The target is the AlpA family phage regulatory protein from *Alteromonas*, which may be shown here as a single domain.

Target sequence: MTHIPHLKILRKSEVAETLGISLSGVREKTVHGLLPPFISLGPKKIGYLSHEIQAVISALSVGQGDEEIRKLISELVGKRKQYSEAITQSLFRPVGAEL

Starting binder, a minibinder of 81 residues: LHSFLHYYFYLEIFMKNAREAMEQARQAFGMSEAELNEAMRKAASKAAELARRKAENPNLSLEELMDEFERILDKIFFNDQ

Co-folded model of the target and the binder:
Amino acid sequence: MTHIPHLKILRKSEVAETLGISLSGVREKTVHGLLPPFISLGPKKIGYLSHEIQAVISALSVGQGDEEIRKLISELVGKRKQYSEAITQSLFRPVGAEL
Amino acid sequence: LHSFLHYYFYLEIFMKNAREAMEQARQAFGMSEAELNEAMRKAASKAAELARRKAENPNLSLEELMDEFERILDKIFFNDQ
Repeated sequence: MTHIPHLKILRKSEVAETLGISLSGVREKTVHGLLPPFISLGPKKIGYLSHEIQAVISALSVGQGDEEIRKLISELVGKRKQYSEAITQSLFRPVGAEL
Repeated sequence: LHSFLHYYFYLEIFMKNAREAMEQARQAFGMSEAELNEAMRKAASKAAELARRKAENPNLSLEELMDEFERILDKIFFNDQ
């Protein structure tokens, strides 16, 4: 993906449905670093980024193994800052373009 | 014979997940000690209940019970997850 993804937040149950696995399967994959970590949405509220889940599905669809998926997840997490910065720049148009 | 050992085995599985959920909530939200203690008490009570059900009825799917427990943990630690 070379574009900024559509940011949509999924509940854990929606992640399980999207992956076609159980809720306990979601926990197991998360603990083993095979799903992207959730994000905090406020007091006691979490969610998963839909595009990150889609990326994992894409990797699975071409037979990537655990190590490749862990690397993908590291890259996805790293991109969170890039997407945040790109969106913020678009909304606030900073003079001088950094801080 | 193995019913008691099976209970303890399943209890440890559920409790491991409860501790992981508690740690995630602690790190994400900074819950007070009182909130964490109460939440863990509730989680441990439910874990024991599910472990007893599985040990007493081997035909129950462990995966389904773990899913039930995940929903319980989400309610306890993560409000409506």

All structures and outcomes below are computed, not measured, so experiments could disagree with them.

## Trial 1: Arg71 to Val and Asp80 to Val

Two binder substitutions were made together, Arg71 to Val in helix 3 and Asp80 to Val in the C-terminal loop. The variant was inferior to the starting design by the score, so neither was kept. In the baseline, Arg71 packed against Leu23 of the target, while the backbone of Asp80 hydrogen-bonded to target Arg11. The variant had no reliable modelled placement, so its own contacts are unknown. Valine is much shorter than arginine and probably covered Leu23 less well, but the pair cannot be separated.

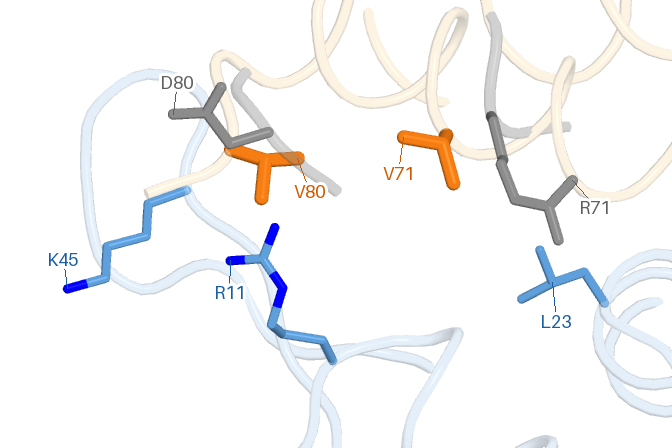
Close-up of Arg71 to Val and Asp80 to Val, with target residues Arg11, Leu23 and Lys45; the old side chains are gray, the new ones orange and the target's residues blue. Here and below, any dashes link polar atoms that lie close in one sampled model; some don't hold up in repeat predictions, and the text doesn't count them.

## Trial 2: Asp67 to Gly and Asn79 to His

Here helix 3 took Asp67 to Gly and the C-terminal loop took Asn79 to His. Predicted binding was weaker, and the starting design remained the baseline. Its Asp67 packed on target Ser22 and Leu23, and its side chain hydrogen-bonded to the backbone of Leu23 and Ser24. Asn79 lay against target Lys44. The new pose was too uncertain to read, but glycine has no side chain with which to make those hydrogen bonds, a likely part of the loss. The share due to His79 is unknown.

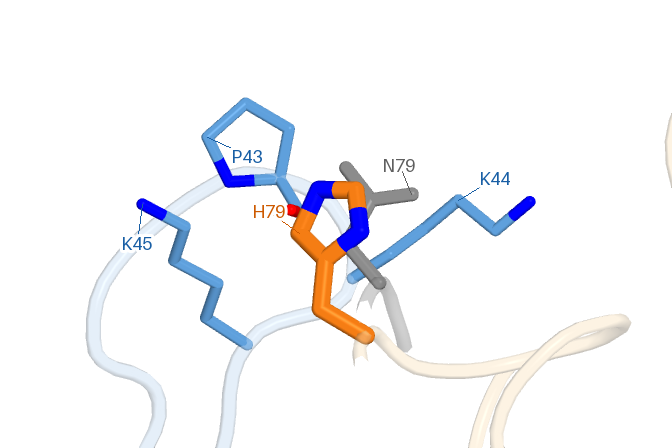
Close-up of Asn79 to His, with target residues Pro43, Lys44 and Lys45.

## Trial 3: Asp67 to Ser and Gln81 to Tyr

This trial paired Asp67 to Ser with Gln81 to Tyr, at the binder's last residue. The result was a poorer predicted binder than the baseline, which stood unchanged. Asp67 had the same role as before, and Gln81 packed on target Ile46. No trustworthy pose showed what replaced these contacts. Serine can still hydrogen-bond, but it is shorter than aspartate and uncharged, so it may not have reached the same backbone groups. Tyr81 could also have contributed.

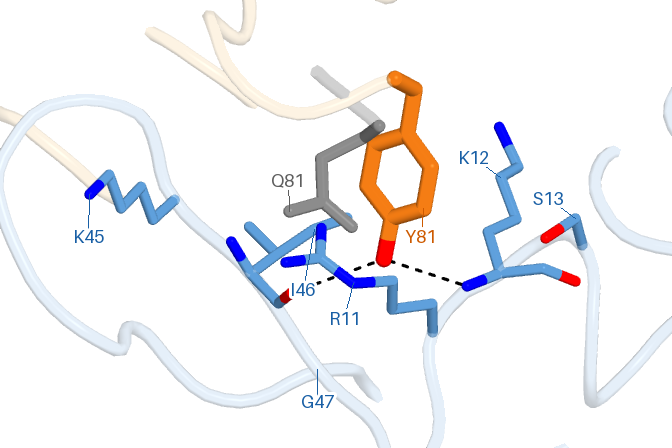
Close-up of Gln81 to Tyr, with target residues Arg11, Lys12, Ser13, Lys45, Ile46 and Gly47.

## Trial 4: Glu20 to Ser, Phe77 to Gln, Phe78 to Met and Asn79 to His

Four substitutions were combined: Glu20 to Ser in helix 1, Phe77 to Gln at the end of helix 3, and Phe78 to Met and Asn79 to His in the loop beyond. Predicted affinity was far lower, and all four were dropped. In the baseline, Glu20 formed a salt bridge with target Arg27 and packed on Val31. Phe78 packed on Ile46, Asn79 on Lys44, and Phe77 only grazed Lys44. The variant's contacts could not be modelled with confidence. Serine has no charge to offer Arg27, which may explain some of the drop, though not which substitution mattered most.

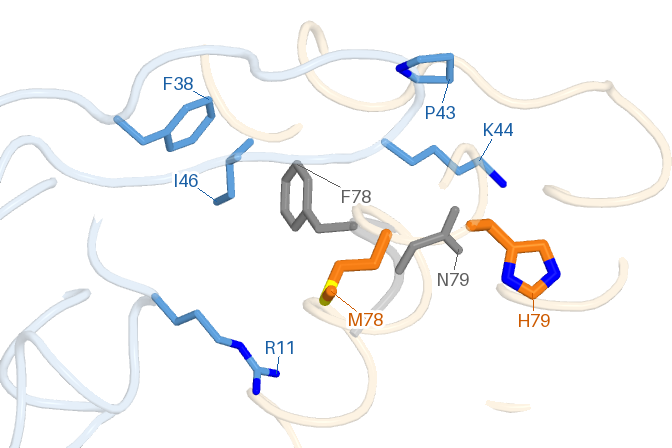
Close-up of Phe78 to Met and Asn79 to His, laid onto the earlier design's pose, with target residues Arg11, Phe38, Pro43, Lys44 and Ile46.

## Trial 5: Glu63 to Ile and Asp67 to Met

Two acidic residues of helix 3 became nonpolar, Glu63 to Ile and Asp67 to Met. The variant was much inferior by the score, and the baseline stayed as it was. Glu63 had packed on target Ser22 and hydrogen-bonded to it, next to the Asp67 contacts already described. The new arrangement was not resolved. Neither isoleucine nor methionine has a side chain suited to replacing those hydrogen bonds, a plausible reason for the large loss.

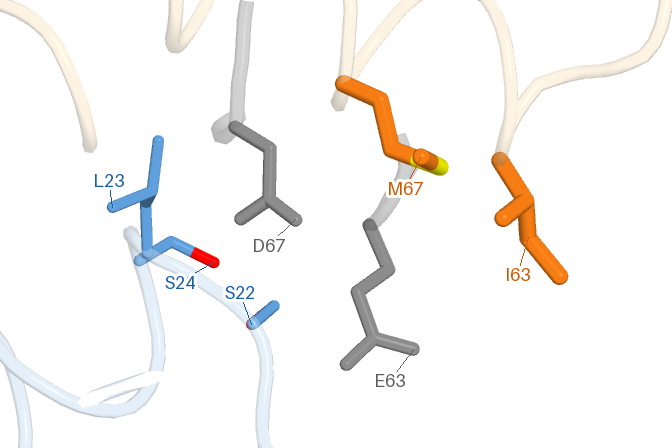
Close-up of Glu63 to Ile and Asp67 to Met, with target residues Ser22, Leu23 and Ser24.

## Trial 6: Phe78 to Met and Asn79 to Asp

Both substitutions fell in the C-terminal loop, Phe78 to Met and Asn79 to Asp. Together they made a better predicted binder, and both were carried into a new baseline. Phe78 had packed on target Ile46; Met78 packed on Ile46 and Phe38, with a backbone-to-backbone hydrogen bond to Lys45. Asn79 had rested on Lys44, whereas Asp79 formed a salt bridge with Arg11. The added negative charge probably suited this basic patch, although the two effects were not isolated.

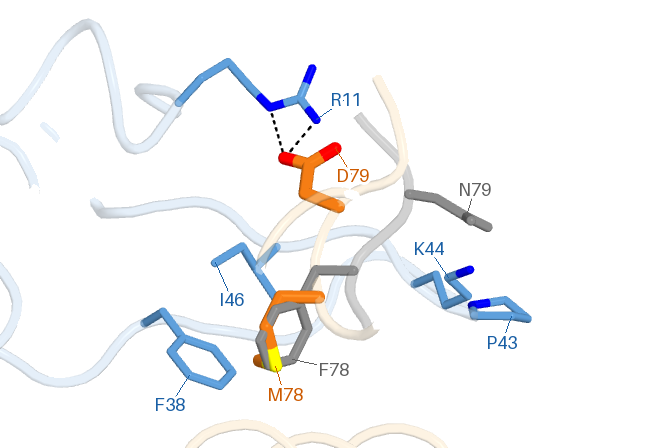
Close-up of Phe78 to Met and Asn79 to Asp, with target residues Arg11, Phe38, Pro43, Lys44 and Ile46.

## Trial 7: Met66 to Lys and Met78 to Phe

Met66 to Lys in helix 3 was combined with a return from Met78 to Phe. Predicted affinity was essentially unchanged, so the baseline was retained. Lys66 packed on target Ser24 just as Met66 had. Phe78 still packed on Phe38 and Ile46 but lost the backbone hydrogen bond to Lys45. Elsewhere, Asp79 gained packing on Lys44 and Gln81 on Ile46, while Asp67 lost its packing on Leu23. These small gains and losses may have offset one another.

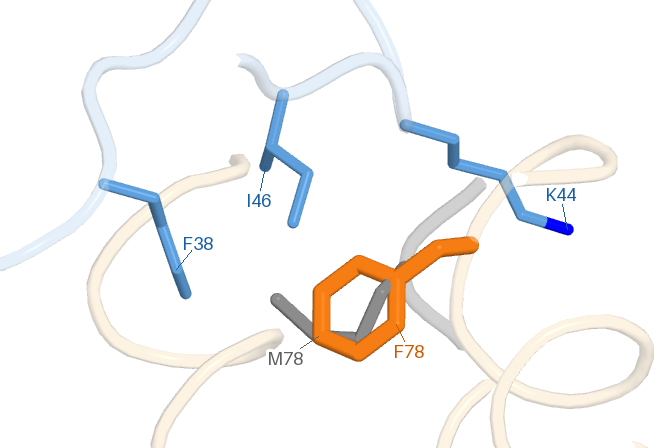
Close-up of Met78 to Phe, with target residues Phe38, Lys44 and Ile46.

## Trial 8: Phe29 to Met and Gln81 to Phe

The substitutions were Phe29 to Met, in the loop after helix 1, and Gln81 to Phe. They were expected to reduce affinity, and neither was adopted. Phe29 had packed across target residues Pro43, Lys44, Lys45 and Ile46; Met29 only brushed Pro43. Position 81 stayed at the fringe of Arg11 either way, and Met78 lost its backbone hydrogen bond to Lys45. The lost packing at position 29 is the clearest candidate for the decline.

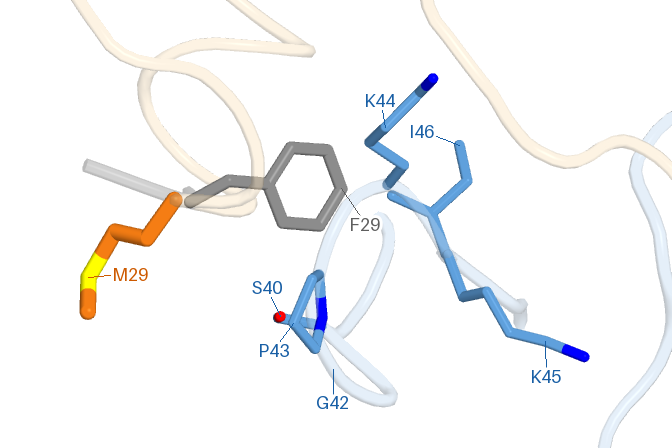
Close-up of Phe29 to Met, with target residues Ser40, Gly42, Pro43, Lys44, Lys45 and Ile46.

## Trial 9: Gln24 to Val and Glu70 to Trp

Gln24 to Val in helix 1 was joined to Glu70 to Trp in helix 3. Predicted binding was far weaker, and the baseline was unchanged. Gln24 had packed on target Phe38. Glu70 had formed salt bridges with Lys12 and Arg27 while packing on Leu23 and Arg27. The model did not settle on a pose for the variant. Tryptophan is large and uncharged, so it could not have replaced those salt bridges, which may account for much of the loss.

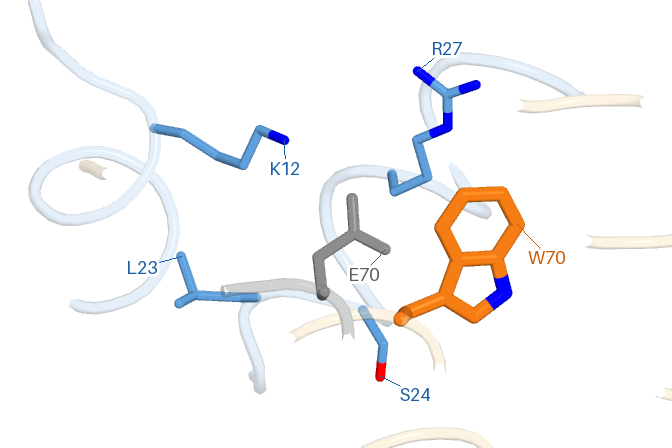
Close-up of Glu70 to Trp, with target residues Lys12, Leu23, Ser24 and Arg27.

## Trial 10: Phe29 to Lys, Arg71 to Phe, Asp74 to Glu and Lys75 to Trp

One substitution fell in the loop, Phe29 to Lys, and three in helix 3: Arg71 to Phe, Asp74 to Glu and Lys75 to Trp. By the score this was a far inferior design, and none was kept. Phe29 had its broad packing, Arg71 covered Leu23, Asp74 formed a salt bridge with Lys12, and the backbone of Lys75 hydrogen-bonded to Lys44. The replacements had no dependable pose. A lysine at position 29 would face target Lys44 and Lys45, so charge repulsion is one possible cause among four changes.

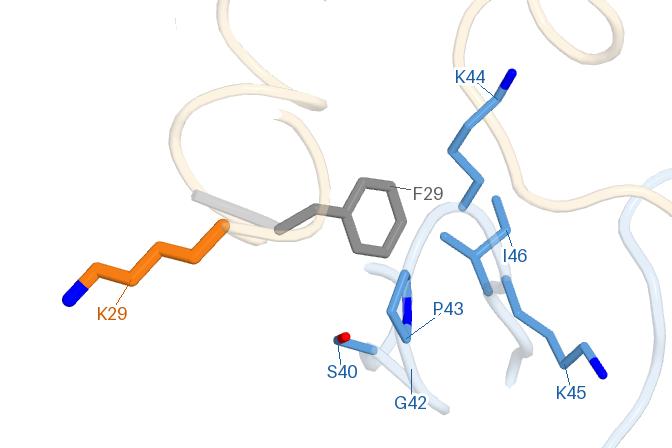
Close-up of Phe29 to Lys, laid onto the earlier design's pose, with target residues Ser40, Gly42, Pro43, Lys44, Lys45 and Ile46.

## Trial 11: Glu20 to Met, Gln27 to Arg, Phe29 to Gly and Met66 to Lys

Helix 1 received Glu20 to Met and Gln27 to Arg, the following loop Phe29 to Gly, and helix 3 Met66 to Lys. The set was superior by the score, and all four entered the new baseline. Glu20 had by then only skimmed target Arg27 and Val31; Met20 packed on both. Arg27 of the binder lightly touched Phe38. Gly29 gave up the packing of Phe29 but formed a backbone-to-backbone hydrogen bond with Lys44, and Ala28's backbone gained one to Ser40. Lys66 formed a salt bridge with target Glu28, an apt pairing of charges. Glu70 lost its salt bridge with Lys12, so the gain was a net effect, not attributable to one residue.

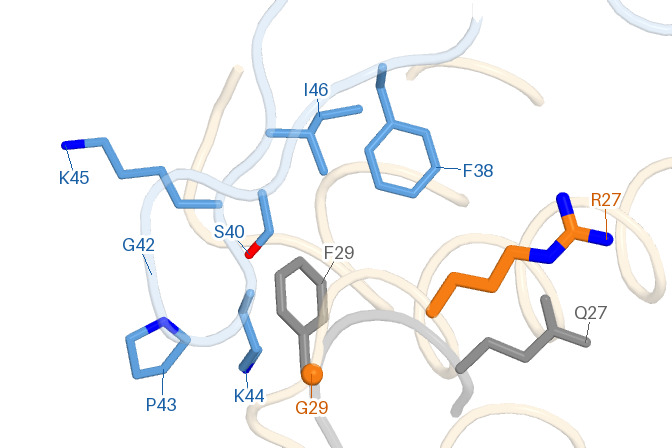
Close-up of Gln27 to Arg and Phe29 to Gly, with target residues Phe38, Ser40, Gly42, Pro43, Lys44, Lys45 and Ile46.

## Trial 12: Glu63 to Pro and Lys66 to Arg

Both substitutions lay in helix 3, Glu63 to Pro and Lys66 to Arg. Predicted affinity fell sharply, and the baseline held. Arg66 preserved the salt bridge with target Glu28, and Glu70 even regained one with Lys12. Glu63 had barely met Ser24, and Pro63 met nothing steadily. The contacts therefore do not explain so large a loss. Proline commonly disrupts helices, which makes it the likelier culprit.

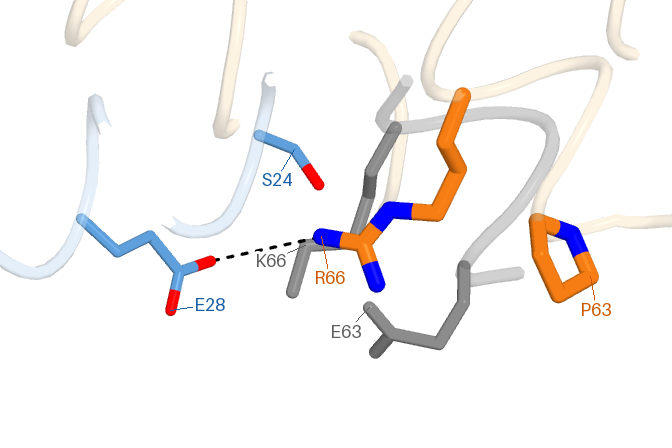
Close-up of Glu63 to Pro and Lys66 to Arg, with target residues Ser24 and Glu28.

## Trial 13: Gln24 to Asp and Met78 to Phe

Gln24 to Asp in helix 1 accompanied Met78 to Phe in the C-terminal loop. The pair was expected to enhance affinity, and both became part of the baseline. Gln24 had packed on target Phe38; Asp24 kept that packing and added a salt bridge with Arg27. Met78 had packed on Lys44, and Phe78 reached Ile46 as well. Asn17 lost its packing on Arg27. Opposite charges at Asp24 and Arg27 offer a simple reason for the gain, though Phe78 may share in it.

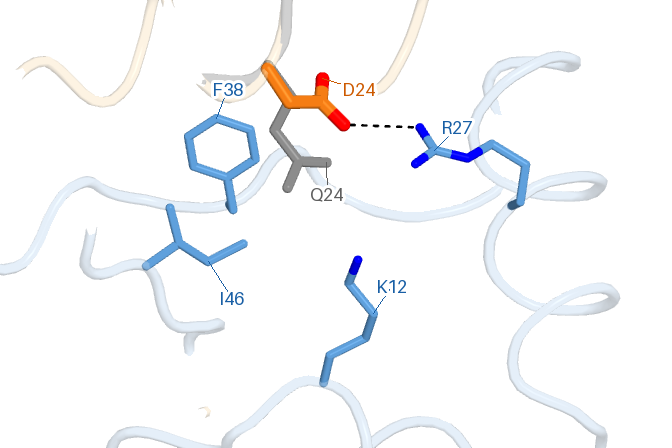
Close-up of Gln24 to Asp, with target residues Lys12, Arg27, Phe38 and Ile46.

## Trial 14: Asn17 to Glu, Asp24 to Asn, Glu70 to Asp and Asp74 to His

Helix 1 took Asn17 to Glu and Asp24 to Asn; helix 3 took Glu70 to Asp and Asp74 to His. This was a far poorer predicted binder, and the baseline was left alone. Asp24 and Glu70 had both paired with target Arg27, and Asp74 with Lys12, while Asn17 hardly reached Arg27. No firm pose emerged for the variant. Asparagine is neutral and aspartate is shorter than glutamate, so weaker charge pairing may have outweighed the acid added at position 17.

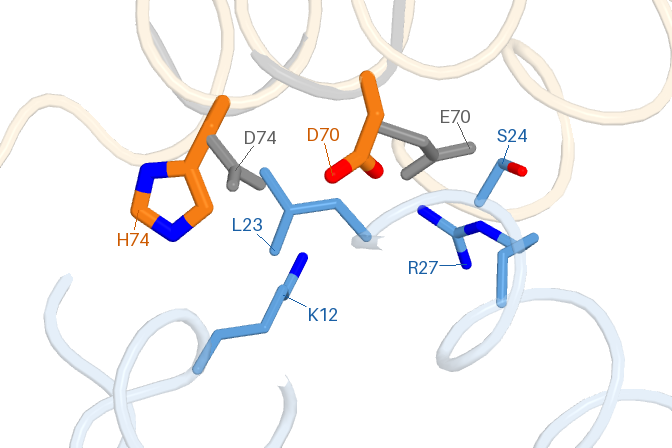
Close-up of Glu70 to Asp and Asp74 to His, laid onto the earlier design's pose, with target residues Lys12, Leu23, Ser24 and Arg27.

## Trial 15: Ala21 to Glu, Arg71 to Ser, Asp74 to Trp and Phe78 to Glu

The substitutions were Ala21 to Glu in helix 1, Arg71 to Ser and Asp74 to Trp in helix 3, and Phe78 to Glu in the loop. Predicted binding was much weaker, and all were discarded. Ala21 had sat at the edge of target Arg27, Arg71 on Leu23, Asp74 in its salt bridge with Lys12, and Phe78 on Lys44 and Ile46. What the new residues touched remains unclear. Glutamate is a poor match for nonpolar Ile46, and tryptophan cannot pair with Lys12; either could have contributed.

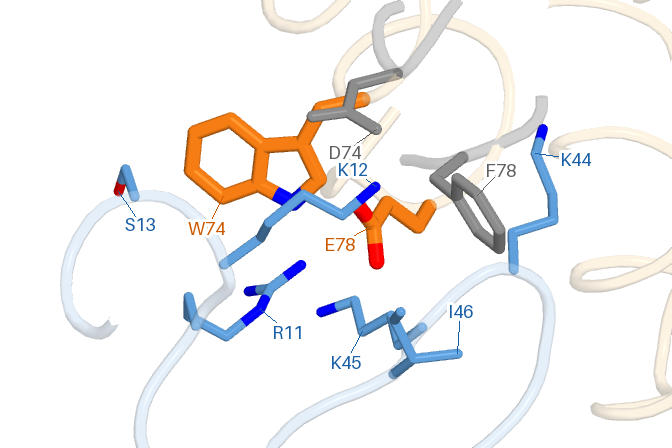
Close-up of Asp74 to Trp and Phe78 to Glu, with target residues Arg11, Lys12, Ser13, Lys44, Lys45 and Ile46.

## Trial 16: Arg27 to Ala, Glu63 to Ala, Glu70 to Arg and Asp74 to Asn

In helix 1, the binder's Arg27 became Ala; in helix 3, Glu63 became Ala, Glu70 became Arg and Asp74 became Asn. The design was far inferior by the score, and the baseline survived. The binder's Arg27 had packed on target Phe38, Glu70 had paired with target Arg27, and Asp74 with Lys12; Glu63 only skirted Ser24. The altered interface could not be placed confidently. Arginine at position 70 would set like charges against each other, a probable contributor to the loss.

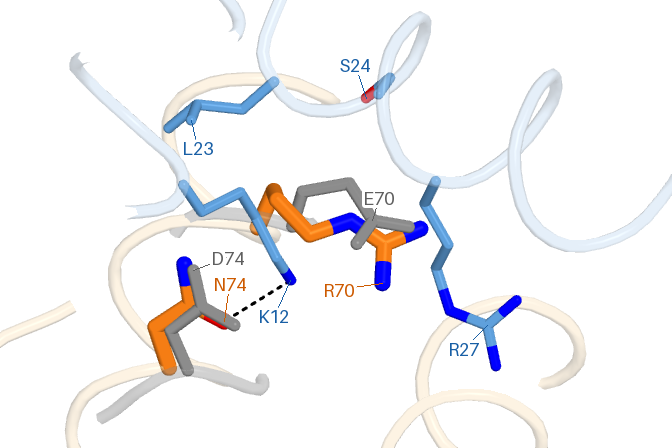
Close-up of Glu70 to Arg and Asp74 to Asn, with target residues Lys12, Leu23, Ser24 and Arg27.

## The best design and what this target wants

The best design was the one from trial 13, far superior to the start by the score. It differs by Glu20 to Met, Gln24 to Asp, Gln27 to Arg, Phe29 to Gly, Met66 to Lys and Asn79 to Asp; position 78 is phenylalanine again.

Final binder: LHSFLHYYFYLEIFMKNARMAMEDARRAGGMSEAELNEAMRKAASKAAELARRKAENPNLSLEELKDEFERILDKIFFDDQ

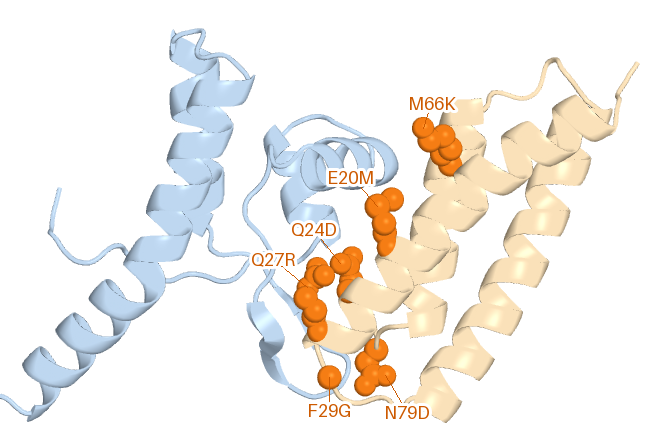
The whole final complex, with the target in pale blue, the binder in pale orange and the side chains that differ from the start as orange spheres.

The predictions favor acids facing the target's basic residues: Asp24 and Glu70 toward Arg27, Asp74 toward Lys12, and Asp79 toward Lys44 or Arg11. Every replacement tried at 70 and 74 came with a large loss, even the acid-for-acid swaps, so length may matter as well as charge; company in each trial keeps this tentative. Asp67, whose side chain hydrogen-bonds to the backbone of Leu23 and Ser24, is best kept, since glycine, serine and methionine all accompanied losses.

Nonpolar contact is favored at position 20, where methionine packs on Arg27 and Val31, and at position 78, where phenylalanine or methionine served but glutamate accompanied a large loss. Arg71 appears worth keeping over Leu23. Position 29 accepted glycine within a successful set, while methionine and lysine appeared in losing ones. Things to avoid are positive charge facing Arg27 or the Lys44 and Lys45 stretch, proline within helix 3, and, more tentatively, histidine at position 79 or an aromatic at position 81.